# Mutating a helical minibinder against a Burkholderia NTF2 fold immunity protein

The starting design was a 68-residue minibinder, two helices joined by a loop, lying against an NTF2 fold immunity protein from Burkholderia. Every structure here, and every gain, loss or lack of change in binding, was computed rather than measured.

Target sequence: MQLPMTGGEMTPTERLTTFIADMLRWETALEAKRRALRGNQNSSVHEQMLTDARDALNQIFTEHLSAKALATKAQSRLDLLPSGRPPEFAQQVLDDTESKVGKTIYIETFNEKGLAQRLRYALVMEHDEPKIDAVYDWRRSTNKWEKQESI

Starting design: MSKEERKKREKELEEILEDHKSQLKAKQKKLRHAGKYSDHAVKDLKSSIRNLKDDIKITKKMLREVRA

A model of the two together, with the target as the first chain:
């Protein structure tokens, strides 16, 4: 009998890939709803849309983020609910970039749309599960990774 | 790069520039009404505005290079 191909613990790369996929779906759904409601002057419909989007985002964050990131960095995106085009989360995880510094695992992504943005996610283990703790973007003007204020 | 590829890239960069300018204007408007937002969101707005201004400069530079 073959061992199951899945069913072991989630890897850091699998965590990040799943998070980005969930965020992309969330972001594109919100942007589509905003476009559909453009010109609709009923403020309660817009507020319900934002309430639903915030609830969905909070579920994604609760699943994937470290306790620290959920309490801090998540709050900005939950408050602002940004969306746009092209999608921020149209990112490709770069498998060959995984590294470990101390207890922190770093994985890079690349978003080829727009200005070809490079990102670096920091993951930590919580209760033996990898969780997303922070993200950095590569700033061409300084040639440095800058920690983002939000996830 | 062919002439056609260069023209396509120029158009892409122009669209990116206009999008970044629009995002900047929207975020600056939100910051003028900072009382509606948490302290953390205000900090994020300020950081995003700084980075958008930087990205606008980069995009303008890339446009000059494609147009040359």
């Amino acid at each position: 009998m073959q061992l199951p191909m899945t069913g072991g613990e989630m890897t850091p790369t699998e965590r990040l890939t799943t998070f980005i996929a969930d965020m992309l779906r969330w972001e594109t759904a919100l942007e589509a709803k905003r476009r559909a409601l453009r010109g609709n002057q009923n403020s309660s419909v817009h507020e319900q849309m934002l309430t639903d989007a915030r609830d969905a985002l909070n579920q994604i964050f609760t699943e994937h983020l470290s306790a620290k990131a959920l309490a801090t960095k998540a709050q900005s995106r939950l408050d602002l609910l940004p969306s746009g085009r092209p999608p921020e989360f149209a990112q490709q995880v770069l498998d060959d970039t995984e590294s470990k510094v101390g207890k922190t695992i770093y994985i890079e992504t690349f978003n080829e749309k727009g200005l070809a943005q490079r990102l670096r996610y920091a993951l930590v283990m919580e209760h033996d599960e990898p969780k997303i703790d922070a993200v950095y973007d590569w700033r061409r003007s300084t040639n440095k990774w800058e920690k983002q204020e939000s996830i | 790069m062919s002439k056609e590829e260069r023209k396509k890239r120029e158009k892409e960069l122009e669209e990116i520039l206009e999008d970044h300018k629009s995002q900047l204007k929207a975020k600056q408007k939100k910051l003028r009404h900072a009382g509606k937002y948490s302290d953390h969101a205000v900090k994020d707005l300020k950081s995003s505005i700084r980075n958008l201004k930087d990205d606008i400069k980069i995009t303008k530079k890339m446009l000059r290079e494609v147009r040359a």

The binder's second helix supplied most of the interface. Its beginning and the preceding loop covered target Ser76, Asp79 and Leu80, while binder Lys43 paired with target Glu149. Farther along, binder Asn51, Asp54 and Asp55 gathered around target Arg139. From the first helix, Ile16 and His20 rested on target Leu115.

Each variant was built from and compared with the current lead, initially this design. Residues below are the binder's unless marked as the target's.

## Ala41→Leu and Ile58→Met

In the second helix, Ala41 sat against target Asp79 and Leu80, and Ile58 grazed target Arg140 and Ser141. Replacing both left predicted binding about the same, and the lead stood. Leu41 met target Ser76 and Asp79, and Met58 lay on target Arg140, suggesting an even trade of contacts.

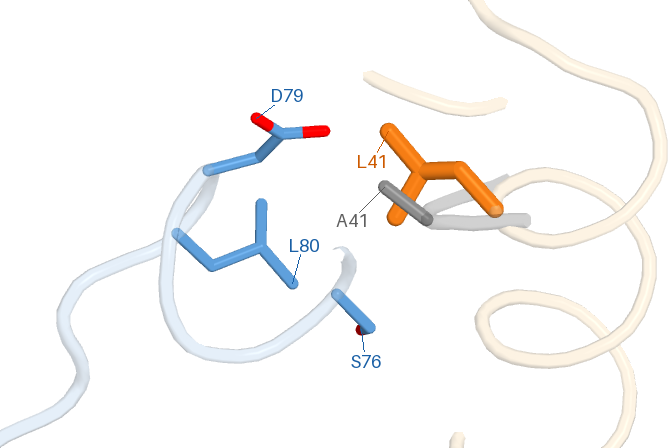
Ala41→Leu, with the old side chain gray, the new one orange, and target Ser76, Asp79 and Leu80 blue. Each close-up shows one of several predicted models, with close polar atoms joined by dashes; the text follows the consensus of the predictions, so the two can differ.

## Asn51→Tyr, Asp54→Trp and Ile58→Gln

Asn51 hydrogen-bonded through its backbone to target Arg139, Asp54 formed a salt bridge with that arginine and a hydrogen bond to target Ser141, and Ile58 lay at the rim. This variant was predicted to diminish binding sharply. It could not be reliably placed on the target, perhaps because two bulky rings crowded a polar site that had also lost an acid.

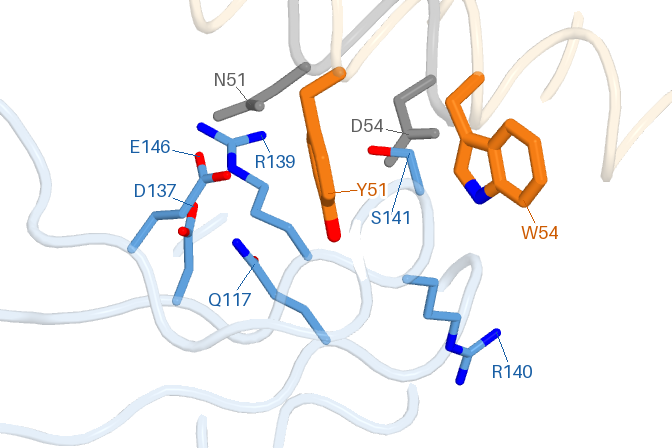
Asn51→Tyr and Asp54→Trp, with target Arg139, Ser141 and Glu146.

## Leu45→Tyr

Leu45, in the second helix, made a hydrophobic contact with target Leu80. Tyrosine diminished predicted binding. It still reached that leucine, and Asn51 gained a hydrogen bond to target Glu146, so the contacts did not explain the loss. An aliphatic side chain may simply fit better.

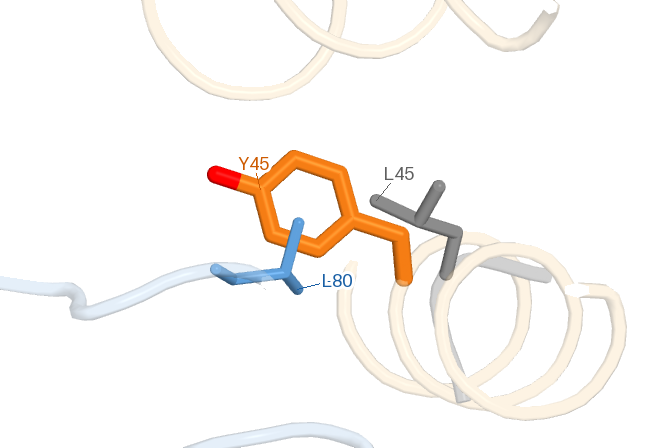
Leu45→Tyr beside target Leu80.

## Ala34→Pro, Arg50→Lys and Lys57→Arg

Arg50 formed a salt bridge with target Glu146, whereas Ala34 in the loop and Lys57 in the second helix had no lasting partners. Together the mutations were predicted to boost binding, and the variant became the current lead. Lys50 kept the bridge, Arg57 brushed target Ser141, and His40 gained contact with target Gln75. Pro34 stayed off the target but may have stiffened the loop, though no one mutation could be credited.

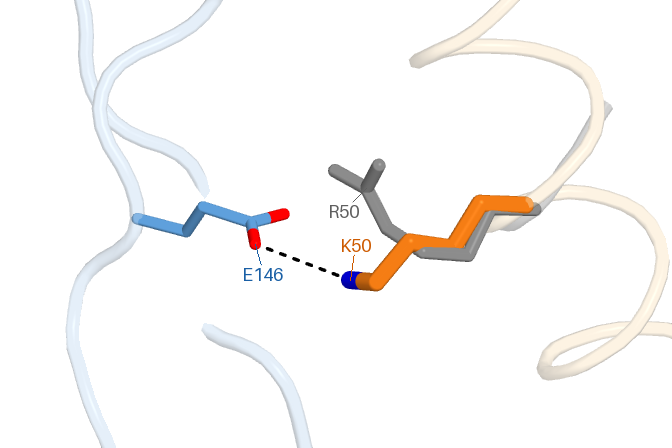
Arg50→Lys beside target Glu146.

## Asp55→Lys

Asp55 leaned on target Leu115 and paired with target Arg139. Reversing its charge was predicted to diminish binding greatly, and no dependable bound arrangement emerged. Lysine probably turned attraction to the arginine into repulsion.

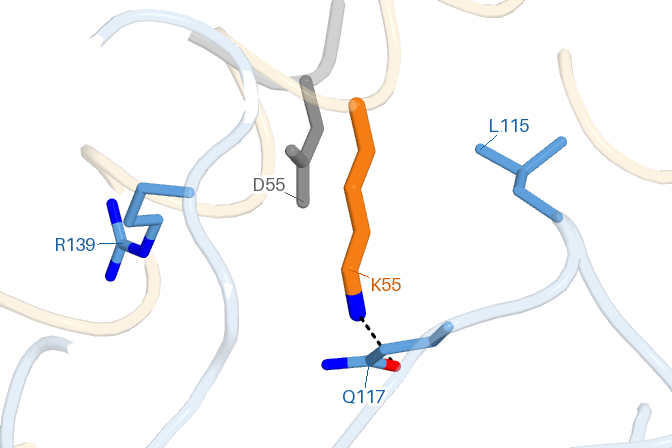
Asp55→Lys, with target Leu115, Gln117 and Arg139.

## Asp55→Thr

The same aspartate, between target Leu115 and Arg139, next became a small neutral residue. Modelled binding diminished. Thr55 hydrogen-bonded to target Arg139 and Met62 settled on target Leu115, but these apparently could not replace the salt bridge.

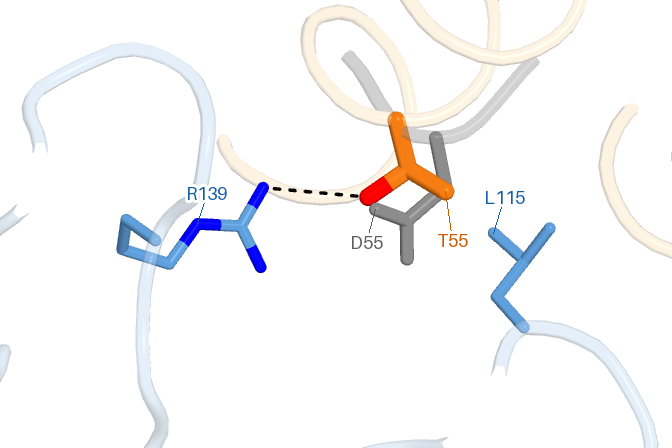
Asp55→Thr, with target Leu115 and Arg139.

## Ile16→Ser and Asp19→Ser

In the first helix, Ile16 covered target Gly114 and Leu115, and Asp19 skimmed target Arg85. The predicted effect was neutral, so the lead was kept. Ser16 touched target Pro86, Arg9 and Leu13 engaged target Gly114, and Lys30 met target Leu80, while Tyr37 and Ser38 lost their contacts. Gains and losses seemingly cancelled.

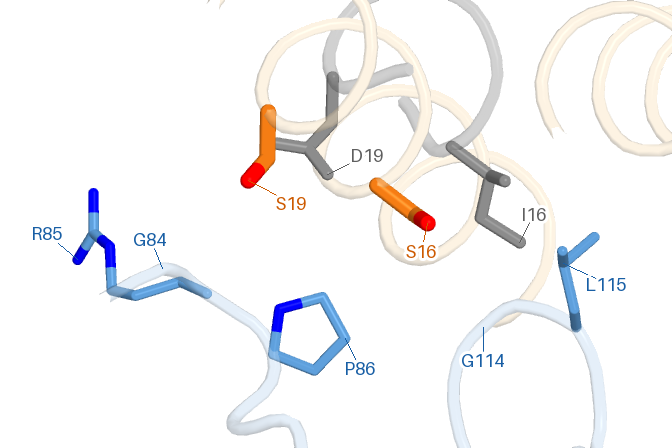
Ile16→Ser and Asp19→Ser, with target Arg85, Pro86, Gly114 and Leu115.

## Asp39→Pro, His40→Lys and Ser47→Glu

Early in the second helix, Asp39 had no regular partner, His40 rested on target Thr72 and Gln75, and Ser47 just reached target Glu149. The combination was predicted to diminish binding. Lys40 formed a salt bridge with target Glu149, but Glu47 sat near target Glu146 and Lys30 near target Arg34. These like-charge pairs may have contributed, along with packing lost at Ile16, Lys43 and Asp44.

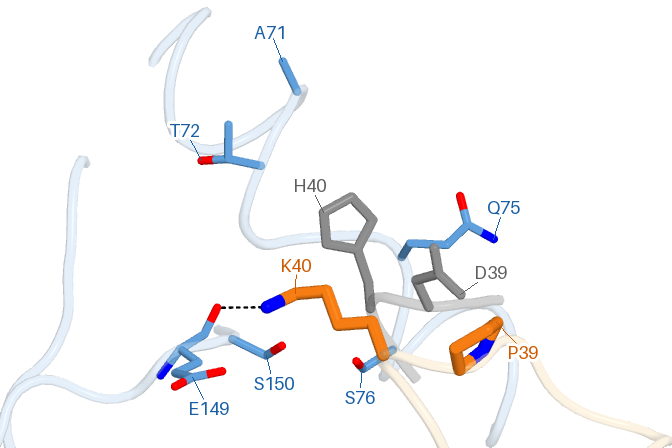
His40→Lys and Asp39→Pro, with target Thr72, Gln75 and Glu149.

## Ile58→Tyr

Ile58 made only glancing contact with target Arg140 and Ser141. With tyrosine, expected binding was essentially unchanged, and the mutation was not kept. The ring lay against target Leu115 and Arg140, and Arg9 hydrogen-bonded to the backbone of target Gly114. Extra contact at this rim seemed to be worth little.

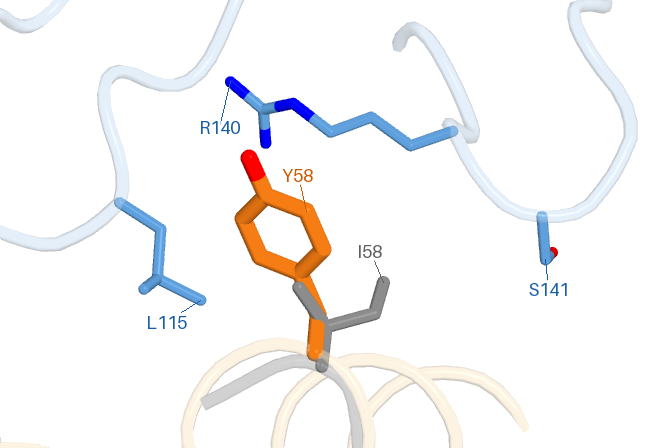
Ile58→Tyr, with target Leu115, Arg140 and Ser141.

## Lys30→Thr, Asp55→Glu and Met62→Arg

Asp55 bridged to target Arg139, while Lys30 lightly touched target Leu80 and Met62 grazed target Leu115 and Arg140. Predicted binding diminished. The binder shifted, Glu55 paired with target Arg140 instead, and Ile16 and His20 came off target Leu115. The longer acid may have suited the original geometry poorly, but like charges also met: Arg62 approached target Arg140, and Glu12 approached target Glu112.

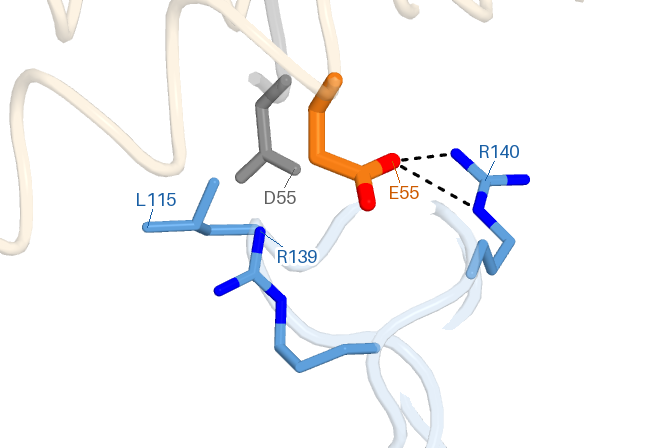
Asp55→Glu, with target Leu115, Arg139 and Arg140.

## His40→Thr and Lys50→Tyr

His40 lay on target Thr72 and Gln75, and Lys50 paired with target Glu146. Changing both was predicted to diminish binding. Thr40 only skimmed target Ser76, Tyr50 found no stable partner, and Ser38 lost its backbone hydrogen bond to target Asp79. Any of these losses could have been responsible.

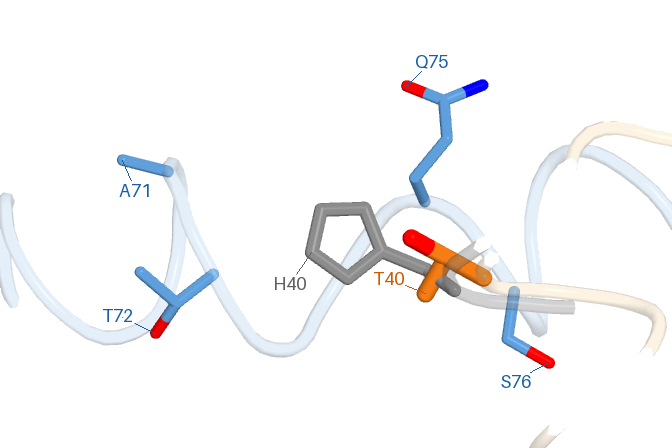
His40→Thr, with target Thr72, Gln75 and Ser76.

## Glu15→Lys

Glu15, in the first helix, had no persistent contact with the target. This charge reversal was predicted to boost binding strongly and was carried forward into the current lead. Lys15 had no partner either, so direct contacts did not explain the gain. Longer-range electrostatics or an effect on the binder's own helices might have been involved.

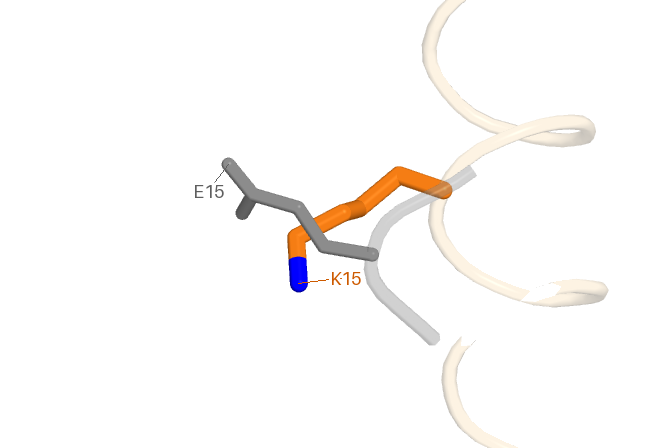
Glu15→Lys, with no target residue near enough to draw.

## Ile16→Leu and His40→Glu

Ile16 covered target Gly114 and Leu115. In this lead, His40 nestled among target Lys73, Gln75, Ser76 and Ser150 and hydrogen-bonded to the backbones of target Ser76 and Glu149. The two mutations severely diminished computed binding, leaving the binder's position uncertain. An acid near target Glu149 may have been repelled, although Leu16 could have shared the blame.

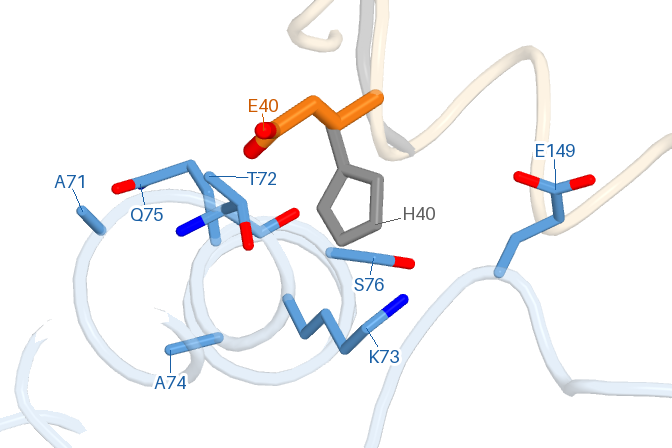
His40→Glu, with target Lys73, Gln75, Ser76 and Glu149.

## His20→Phe and His40→Tyr

His20 rested on target Leu115, and His40 occupied the site around target Gln75 and Ser76. A boost in binding was predicted, making this variant the current lead. Phe20 stayed on target Leu115, and Tyr40 lay against target Thr72 and Gln75. Tyr37 gained contact with target Asp79, while Asp55 left target Leu115. Larger, less polar rings may have suited these surfaces, but their separate contributions were unknown.

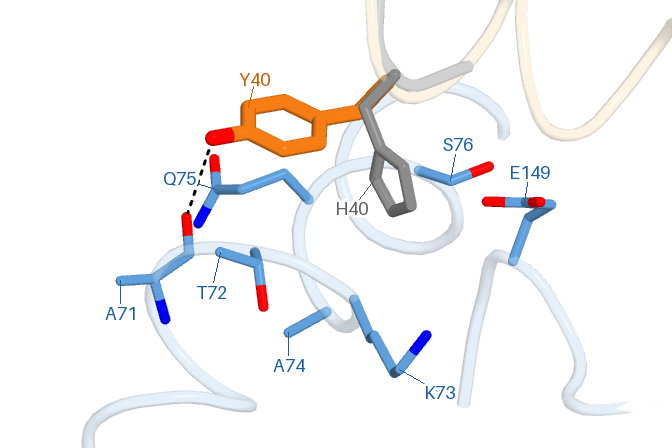
His40→Tyr, with target Thr72, Gln75, Ser76 and Glu149.

## Lys30→Leu, Leu45→Arg and Asp55→Pro

Lys30 grazed target Leu80, Leu45 pressed against it, and Asp55 paired with target Arg139. The variant was predicted to diminish binding drastically and gave no trustworthy complex. Proline removed the acid and may have distorted the helix, while arginine put charge at a hydrophobic contact.

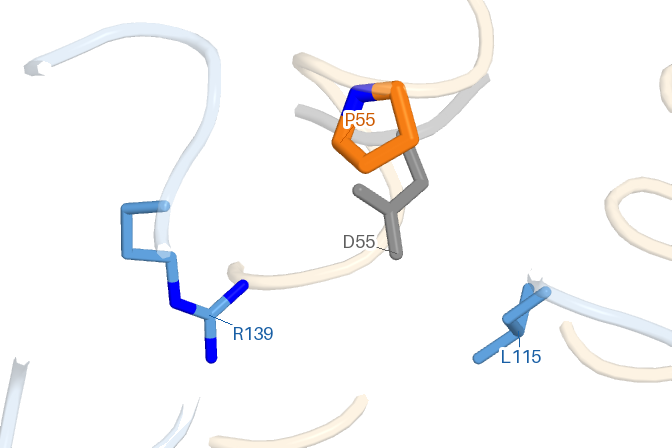
Asp55→Pro, with target Leu115 and Arg139.

## Gln23→Glu

Gln23, in the first helix, made no sustained contact with the target. Glutamate made no appreciable difference to predicted binding and was not adopted. It likewise found no partner, which probably explained the tolerance.

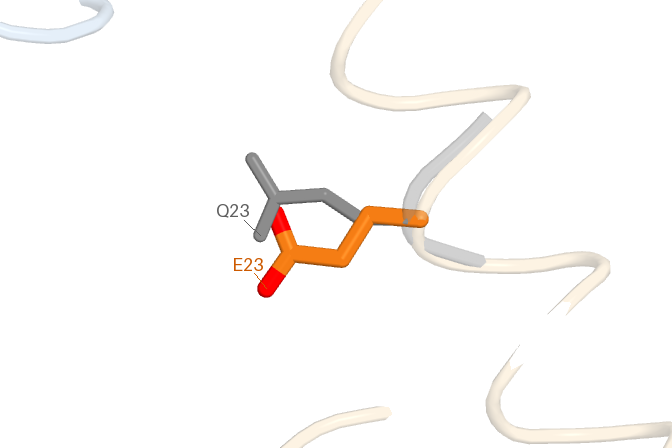
Gln23→Glu, with no target residue near enough to draw.

## Lys8→Ala

Lys8 sat early in the first helix without engaging the target. Modelled binding held level with alanine, and the lead stayed. Ala8 was also out of contact, suggesting that this charge mattered little.

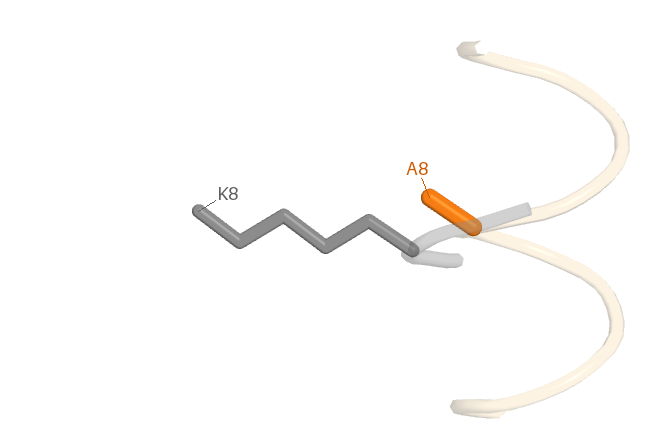
Lys8→Ala, with no target residue near enough to draw.

## Ala41→Tyr, Lys43→Arg and Asp55→Glu

Ala41 was tucked against target Asp79 and Leu80, while Lys43 and Asp55 bridged to target Glu149 and Arg139, respectively. Enlarging all three was predicted to diminish binding steeply, and no clear binding mode remained. Since the charges were preserved, size and reach were the likelier problems.

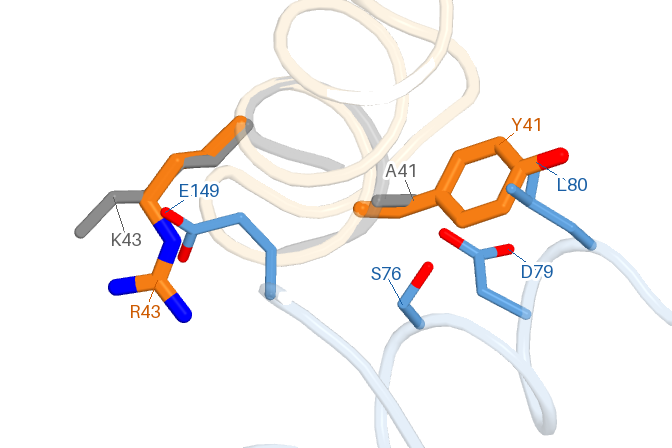
Ala41→Tyr and Lys43→Arg laid onto the lead's pose, with target Ser76, Asp79, Leu80 and Glu149.

## Ser38→Glu, Ala41→Ser and Asp54→Arg

Ser38 in the loop hydrogen-bonded to target Asp79, Ala41 touched target Asp79 and Leu80, and Asp54 held target Arg139 and Ser141. Predicted binding was greatly diminished, with no reliable placement. Repulsion was plausible both between Glu38 and target Asp79 and between Arg54 and target Arg139.

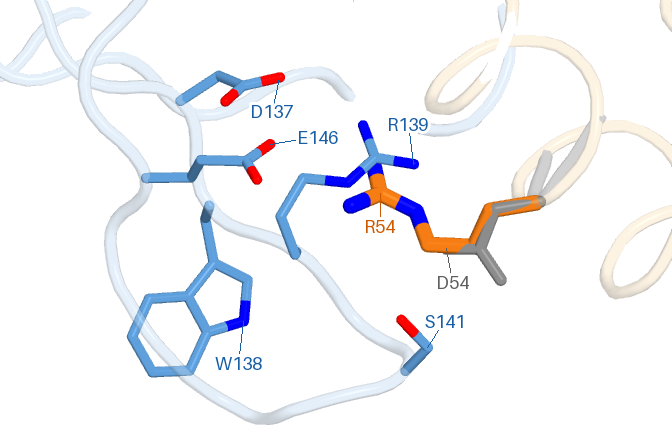
Asp54→Arg laid onto the lead's pose, with target Arg139, Ser141 and Glu146.

## The final design

The best design overall carried Glu15→Lys, His20→Phe, Ala34→Pro, His40→Tyr, Arg50→Lys and Lys57→Arg. Together they were predicted to boost binding greatly over the start, and the interface was modelled with confidence.

Final design: MSKEERKKREKELEKILEDFKSQLKAKQKKLRHPGKYSDYAVKDLKSSIKNLKDDIRITKKMLREVRA

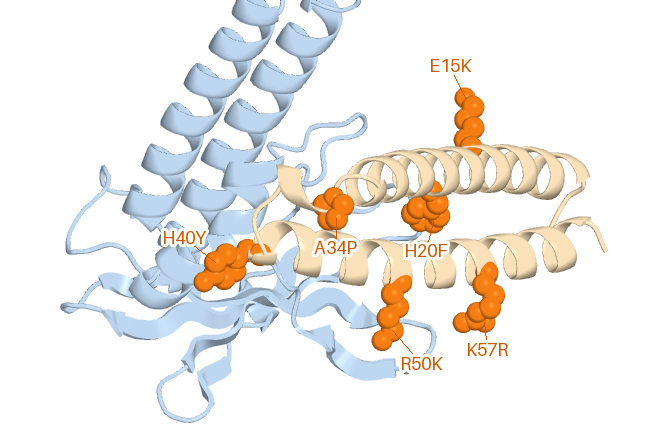
The final complex, with the target pale blue, the binder pale orange and the mutated side chains as orange spheres.

## What this target wants from a binder

The predictions favored short acids at binder positions 54 and 55, joining Asn51 around target Arg139. The evidence was clearest for Asp55, where lysine and threonine each diminished predicted binding on their own.

Around target Ser76, Asp79 and Leu80, the favored design used hydrogen bonds from Ser38 and Asp44 and packing from Tyr37, Ala41 and an aliphatic Leu45, with Lys43 offering a positive charge to target Glu149. Hydrophobic Ile16, Phe20 and Met62 covered target Leu115. Phe20 and Tyr40 were favored as an aromatic pair, and Pro34, Lys50 and Arg57 as a group. Lysine was strongly preferred to glutamate at position 15 despite lacking a steady contact.

The predictions argued against removing the acids facing target Arg139 and against tyrosine at position 45. More tentatively, because those mutations came in groups, they disfavored acids at positions 38, 40 and 47, near the target's own acids, and bulky rings at positions 41, 51 and 54.